Shaping a nanobody against an FMN reductase

A tyrosine stands out on one helix of the target, an NAD(P)H-dependent FMN reductase from Flavobacteriaceae. Its ring offers a surface to pack against, its hydroxyl can form hydrogen bonds, and a glutamate lies about one turn away on either side. The binder is a nanobody of 115 residues. All structures here are computed, and the effect of each mutation is inferred from how a model scores the predicted interface, with nothing measured.

Target sequence: MLVFVGSNSSKSINKQLTKAVLKELDITHTFVDLKALDIPLFSEDLEREIKSPEGIVYLKEQIDSFEHIFITTNEHNQNLSAFLKNILDWLSRMELKFLENKKIFILSTSNGKRGALGANESLQKLVERFGCTVFESYAFSSFSENFDTENQQITNKDFLTTIQNKLNIILKS

Starting nanobody: QVQLQESGGGLVQAGGSLRLSCAVSGITFSKAALYWYRQAPGKQRELVAIILTNGFINYADSAKGRFTISRDNTKNTVYLQMDNLKPEDTAVYYCNALRRGVHYWGQGTQVTVSS

The two are predicted to dock like this:
Amino acid sequence: MLVFVGSNSSKSINKQLTKAVLKELDITHTFVDLKALDIPLFSEDLEREIKSPEGIVYLKEQIDSFEHIFITTNEHNQNLSAFLKNILDWLSRMELKFLENKKIFILSTSNGKRGALGANESLQKLVERFGCTVFESYAFSSFSENFDTENQQITNKDFLTTIQNKLNIILKS
Amino acid sequence: QVQLQESGGGLVQAGGSLRLSCAVSGITFSKAALYWYRQAPGKQRELVAIILTNGFINYADSAKGRFTISRDNTKNTVYLQMDNLKPEDTAVYYCNALRRGVHYWGQGTQVTVSS
């Protein structure tokens, strides 16, 4: 399963949650650190100069090589971060339907009760626009109350079970 | 024009090591992303390792912990150090450079790992 986190923060709670899910559920995966790809802000001027950033070309090739994708998103202003949106914009310039035939799990979290649901729902619409017809989603509420940052593990076992069930649906599809 | 020349392949016993080199000319090497791919007979070509211009490195799961990609911008050369080789590592290894949205391929070098 291809895994990437839609946050550019070094202390990302989304990154912590993603890694804990993968470890606690023993999921075989390839992780791509999107921050480390150093993807420039999309502009048509830059596209004319370089066509696609090297990190976007690499990411597109990884997406093409995997059937199953796990995406975690954070939230700014009830929407995707500019960081993740920019990456998706670049990918869509290479191929509008770059998620066609992909099976996607969408996870979001915040310290609030909504678990970044606005960003989660926006990403759902975008993956559909990009050709994905098979996805599951979960908004992980109240991160600080349901995650042990010292031991890096999920403490709410009902939340973990829900994530496991949704991931099983994606991996079996 | 653009040329990629792999070297350092050959026959090695399981558990052994090889260092592949790829000399690149005809493009601005320091602005190119560099890849190692391999293809075993009857199989699809697979990514082994990547190094981007900003120093980002990633490996295929099968290579992680055993292989090391590096680059030397003063020699316009990318390397793949392969340690603890296994018979399943037997393949033709290809160097690849990405510049301005175009991939450039080497001719490949054979690596054969005997038991």

Numbering runs sequentially along each chain and follows no antibody scheme. Mutations are always in the binder, and each variant is built on the running best and compared with it.

We begin with p.Ile50Ala+p.Asn58Gln, both in CDR2. Binder Ile50 packs against that tyrosine, target Tyr58, and binder Asn58 hydrogen-bonds to it. The variant comes out behind in the prediction. It has no reliable pose from which to read contacts. Alanine may leave the ring uncovered and glutamine may overshoot the hydrogen bond, but their effects cannot be separated.

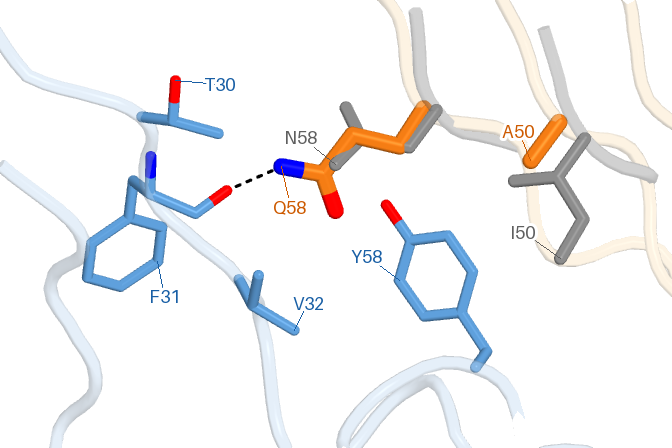
The site of p.Ile50Ala+p.Asn58Gln near target Phe31 and Tyr58, with old side chains gray, new ones orange and target residues blue. The close-ups each come from a single predicted structure, whose polar contacts are dashed; some don't hold up in repeat predictions, and the text doesn't count them.

In CDR3, p.Leu98Ile+p.Arg100Phe replaces a leucine resting on target Glu54 and Val57 and an arginine bonded to the backbone of target Glu49. This pair is inferior by the score, and its placement is uncertain. Phenylalanine cannot donate the hydrogen bond, although the altered branching at binder position 98 could also matter.

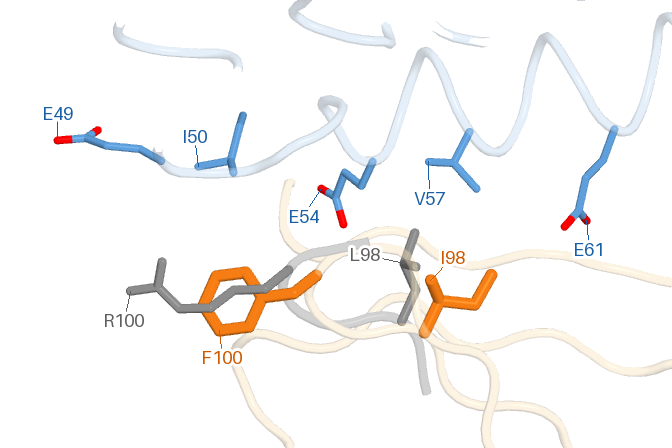
The mutations p.Leu98Ile+p.Arg100Phe beside target Glu49, Glu54 and Val57.

The mutation p.Phe56Val changes a CDR2 ring that lies against target Ala36, Leu37 and Tyr58. It comes out far behind, with no trustworthy docking. Valine is probably too small to span this hydrophobic patch.

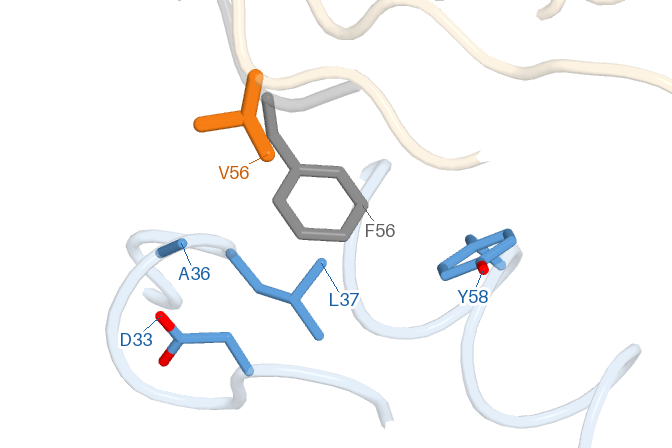
The p.Phe56Val variant laid onto the earlier pose, with target Ala36, Leu37 and Tyr58.

With p.Ile50Leu, the binder side chain that packs on target Tyr58 becomes its isomer. The result is inferior by the score, and the model cannot settle on a complex. Size and hydrophobicity are conserved, so the fit seems to depend on shape.

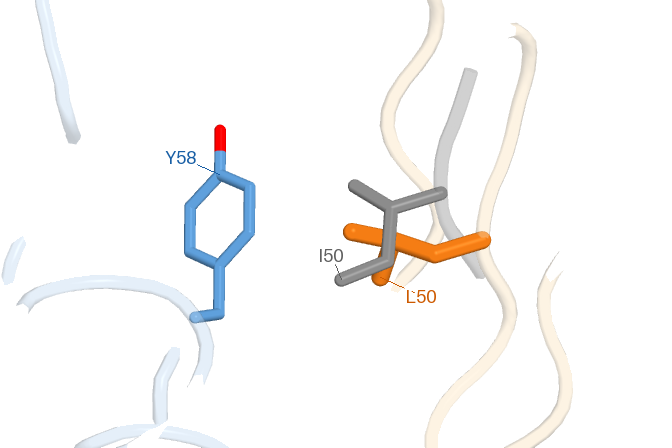
The mutation p.Ile50Leu next to target Tyr58.

The pair p.Ile50Val+p.Leu52Arg alters the same contact with target Tyr58, along with a CDR2 leucine lying against target Glu54. In the prediction it falls far behind, and no dependable pose emerges. Arginine might seem a natural partner for glutamate, but its bulk may not fit, and the shorter valine could equally be responsible.

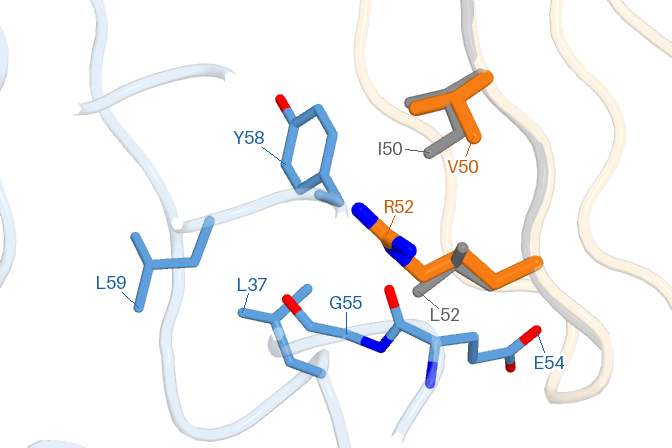
The p.Ile50Val+p.Leu52Arg variant overlaid on the earlier pose, with target Glu54 and Tyr58.

Next, p.Phe56Leu puts a larger aliphatic residue than valine in place of the ring covering target Ala36, Leu37 and Tyr58. By the score it is greatly inferior, and its position on the target is unresolved. Taken with valine, this suggests that the patch needs a broad, flat side chain as well as a hydrophobic one.

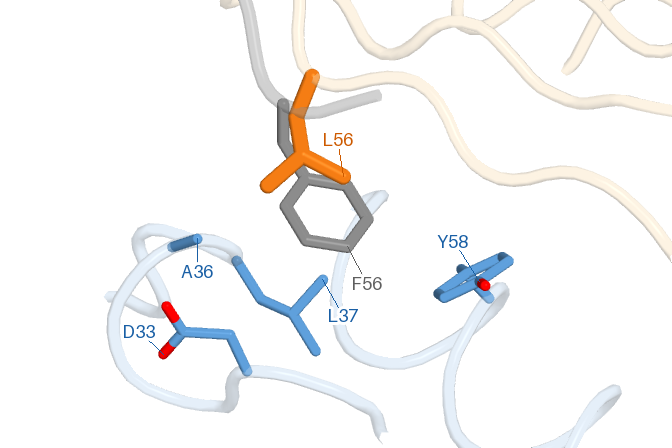
The mutation p.Phe56Leu among target Ala36, Leu37 and Tyr58.

In p.Arg100Asn, the CDR3 arginine that bonds to the backbone of target Glu49 gives way to a short amide. The variant comes out a long way behind and lacks a credible pose. Asparagine can donate hydrogen bonds, so the likely loss is reach or positive charge, neither of which phenylalanine would supply in the same way.

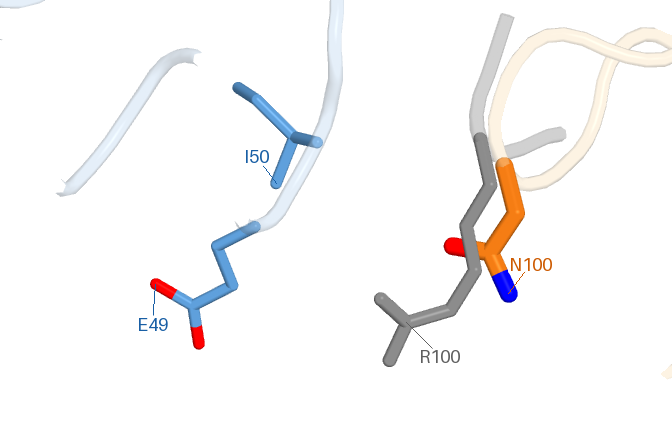
The mutation p.Arg100Asn near target Glu49 and Ile50.

The mutation p.Leu52Ile moves the branch point of the side chain packed on target Glu54. It proves inferior by the score, with the docking left in doubt. Branching close to the backbone may spoil the packing or the shape of CDR2.

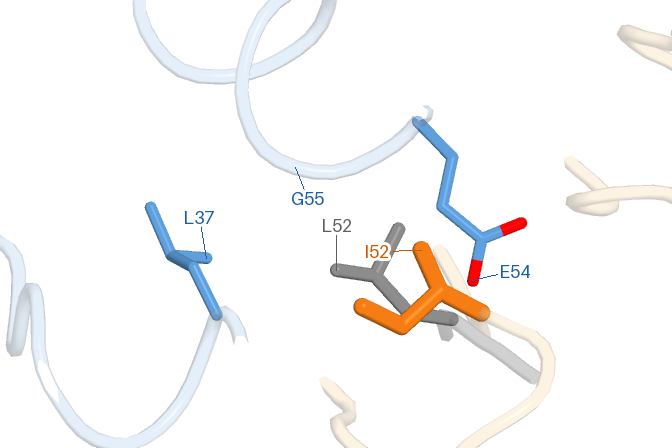
The mutation p.Leu52Ile beside target Leu37, Glu54 and Gly55.

In CDR1, p.Ala32His+p.Ala33His enlarges two alanines, the first only grazing target Glu54 and the second packing against it. The prediction puts this variant far behind and offers no firm pose. There is probably too little room for one or both rings.

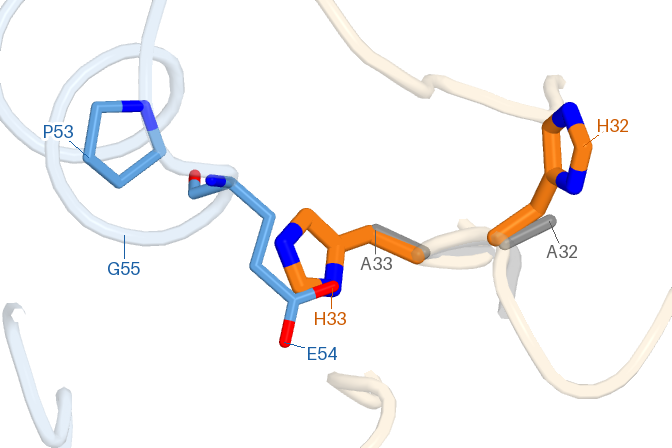
The p.Ala32His+p.Ala33His variant superposed on the earlier pose, with target Pro53, Glu54 and Gly55.

Binder Thr53 in CDR2 packs on target Glu54 and hydrogen-bonds to it through both backbone and side chain, and p.Thr53Lys substitutes a long cation. The variant comes out behind. Lysine makes only glancing contact with the glutamate, so an opposite charge apparently cannot replace short, well-placed hydrogen bonds.

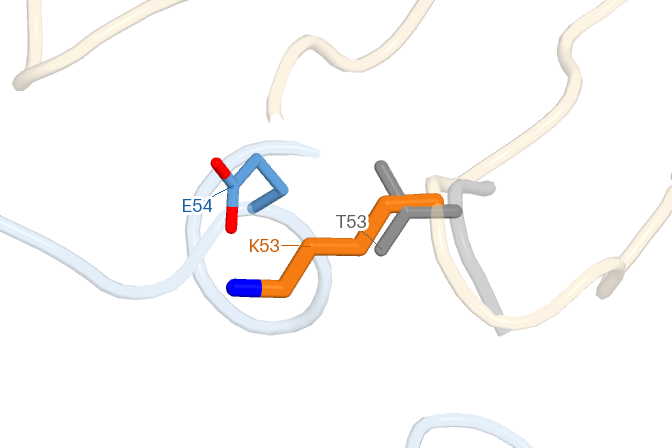
The mutation p.Thr53Lys next to target Glu54.

The mutation p.Gly101Arg adds a side chain to a CDR3 position that just brushes target Ile50. It is superior by the score and becomes the running best. The arginine lies against target Lys51 and Ser52, in a loop, and against target Met94, while binder Asn58 gains a hydrogen bond to the backbone of target Phe31. The long side chain probably helps by covering surface that glycine leaves unused.

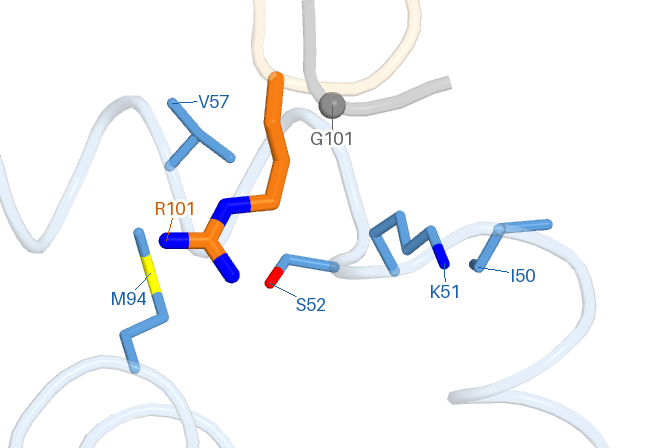
The mutation p.Gly101Arg with target Lys51, Ser52 and Met94.

On that background, p.Leu98Met+p.Arg101Tyr changes a leucine now packing on target Val57 and the arginine on target Lys51, Ser52 and Met94. This variant comes out ahead in the prediction, and both mutations are carried forward. Methionine keeps the Val57 contact. Tyrosine hydrogen-bonds to the backbone of target Ile50, Lys51 and Ser52 and packs on all three and on Val57. The backbone of binder Ala33 gains a bond to target Glu54, while binder Arg100 loses its bond to target Glu49. The closer fit to the loop may explain the gain, though neither mutation is tested alone.

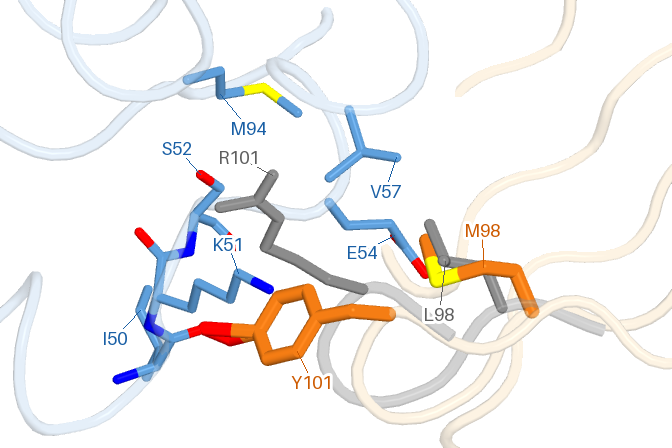
The mutations p.Leu98Met+p.Arg101Tyr with target Ile50, Lys51, Ser52 and Val57.

The pair p.Leu52Asp+p.Tyr101Leu replaces the leucine against target Glu54 and the tyrosine bonded to the backbone of target residues 50 to 52. It is far inferior by the score, and no convincing complex is found. Aspartate may repel the glutamate, and leucine has no hydroxyl to offer the loop. Either change could account for the drop.

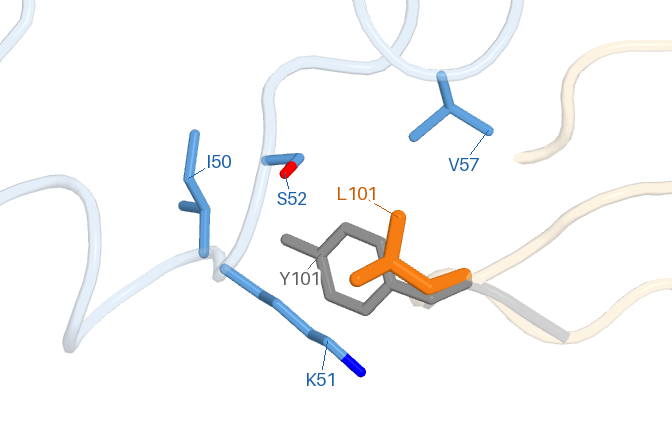
The p.Leu52Asp+p.Tyr101Leu variant laid onto the earlier pose, with target Ile50, Lys51, Ser52 and Val57.

With p.Asn58Asp+p.Tyr101Arg, the binder gives up an asparagine bonded to target Tyr58 and the Phe31 backbone, and the tyrosine on the target loop reverts to arginine. The variant comes out ahead and takes over as the running best. Aspartate loses the Phe31 bond but both hydrogen-bonds to and packs on target Tyr58, and arginine again covers target Lys51, Ser52 and Met94. Binder Arg100 regains its bond to target Glu49 and packs on Lys51, binder Tyr35 packs on target Glu61, and the bond from binder Ala33 disappears. A carboxylate is a good acceptor for a tyrosine hydroxyl, which may contribute, but the credit cannot be divided.

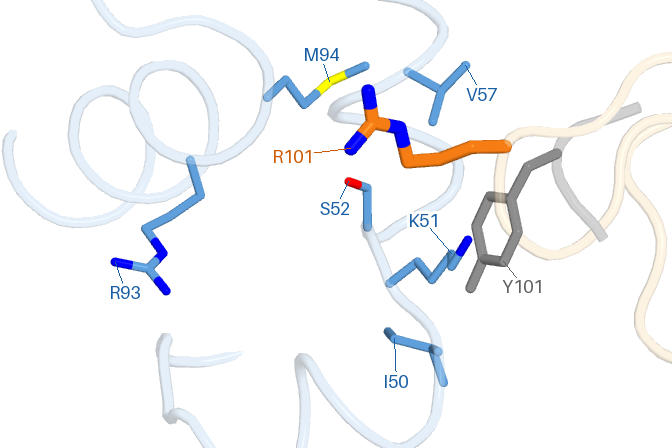
The mutations p.Asn58Asp+p.Tyr101Arg, with target Lys51, Ser52 and Met94 among the residues drawn.

Within CDR3, p.Arg99Leu+p.Arg101Gly removes one arginine that has no stable contact with the target and another that rests on target Lys51, Ser52 and Met94. The variant lands far behind in the prediction. Leucine makes no stable contact either, and glycine only skims target Ile50 and Lys51. Binder Tyr35 loses its hold on target Glu61 and binder Arg100 its packing on Lys51, although binder Asn54 gains a bond to the backbone of target Ala36. The earlier single mutation at position 101 points to glycine as a likely cause, but binder Arg99 may also support the loop.

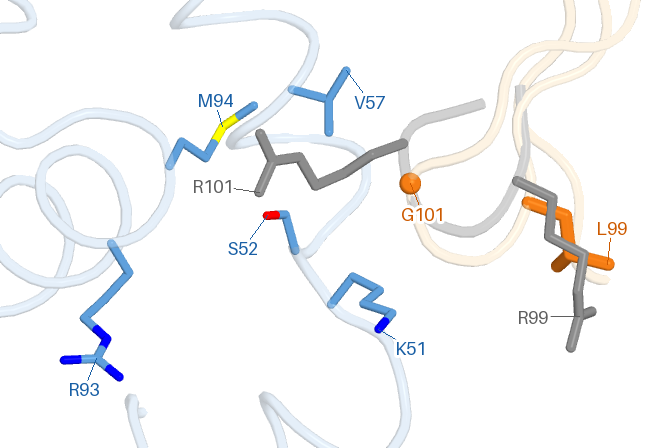
The mutations p.Arg99Leu+p.Arg101Gly near target Lys51, Ser52 and Met94.

The best design overall therefore carries p.Asn58Asp+p.Leu98Met+p.Gly101Arg. It comes out far ahead of the starting nanobody, with a moderately confident predicted interface, and whether it really binds is unknown.

Final nanobody: QVQLQESGGGLVQAGGSLRLSCAVSGITFSKAALYWYRQAPGKQRELVAIILTNGFIDYADSAKGRFTISRDNTKNTVYLQMDNLKPEDTAVYYCNAMRRRVHYWGQGTQVTVSS

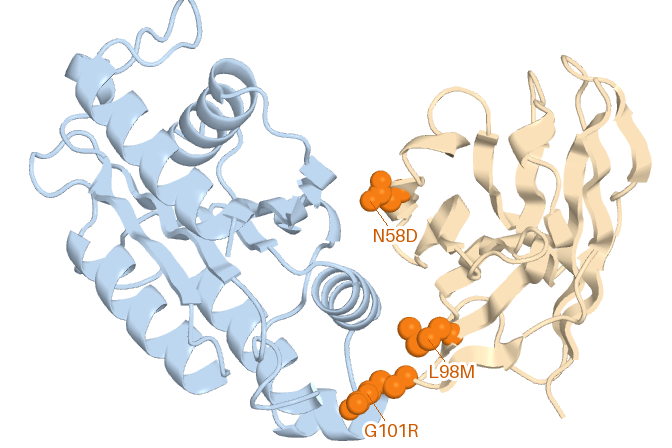
The whole final complex, with the target pale blue, the binder pale orange and the side chains that differ from the start as orange spheres.

Around target Tyr58, the predictions favor isoleucine at binder position 50, a phenylalanine at 56 that also covers target Ala36 and Leu37, and a short hydrogen-bonding residue at 58, aspartate in the best design. At target Glu54 they favor a close fit from binder Ala33, Leu52 and Thr53, with methionine or leucine at 98 reaching target Val57. Binder Tyr35 and His103 hydrogen-bond to target Glu61, though neither is varied. Toward target residues 49 to 52, they favor arginine at binder position 100 and a large side chain with polar groups, arginine or tyrosine, at 101. They weigh against shrinking binder Phe56 or Arg100, reshaping Ile50 or Leu52, crowding CDR1, leaving glycine at 101, and placing a cation beside target Glu54 on the strength of charge alone.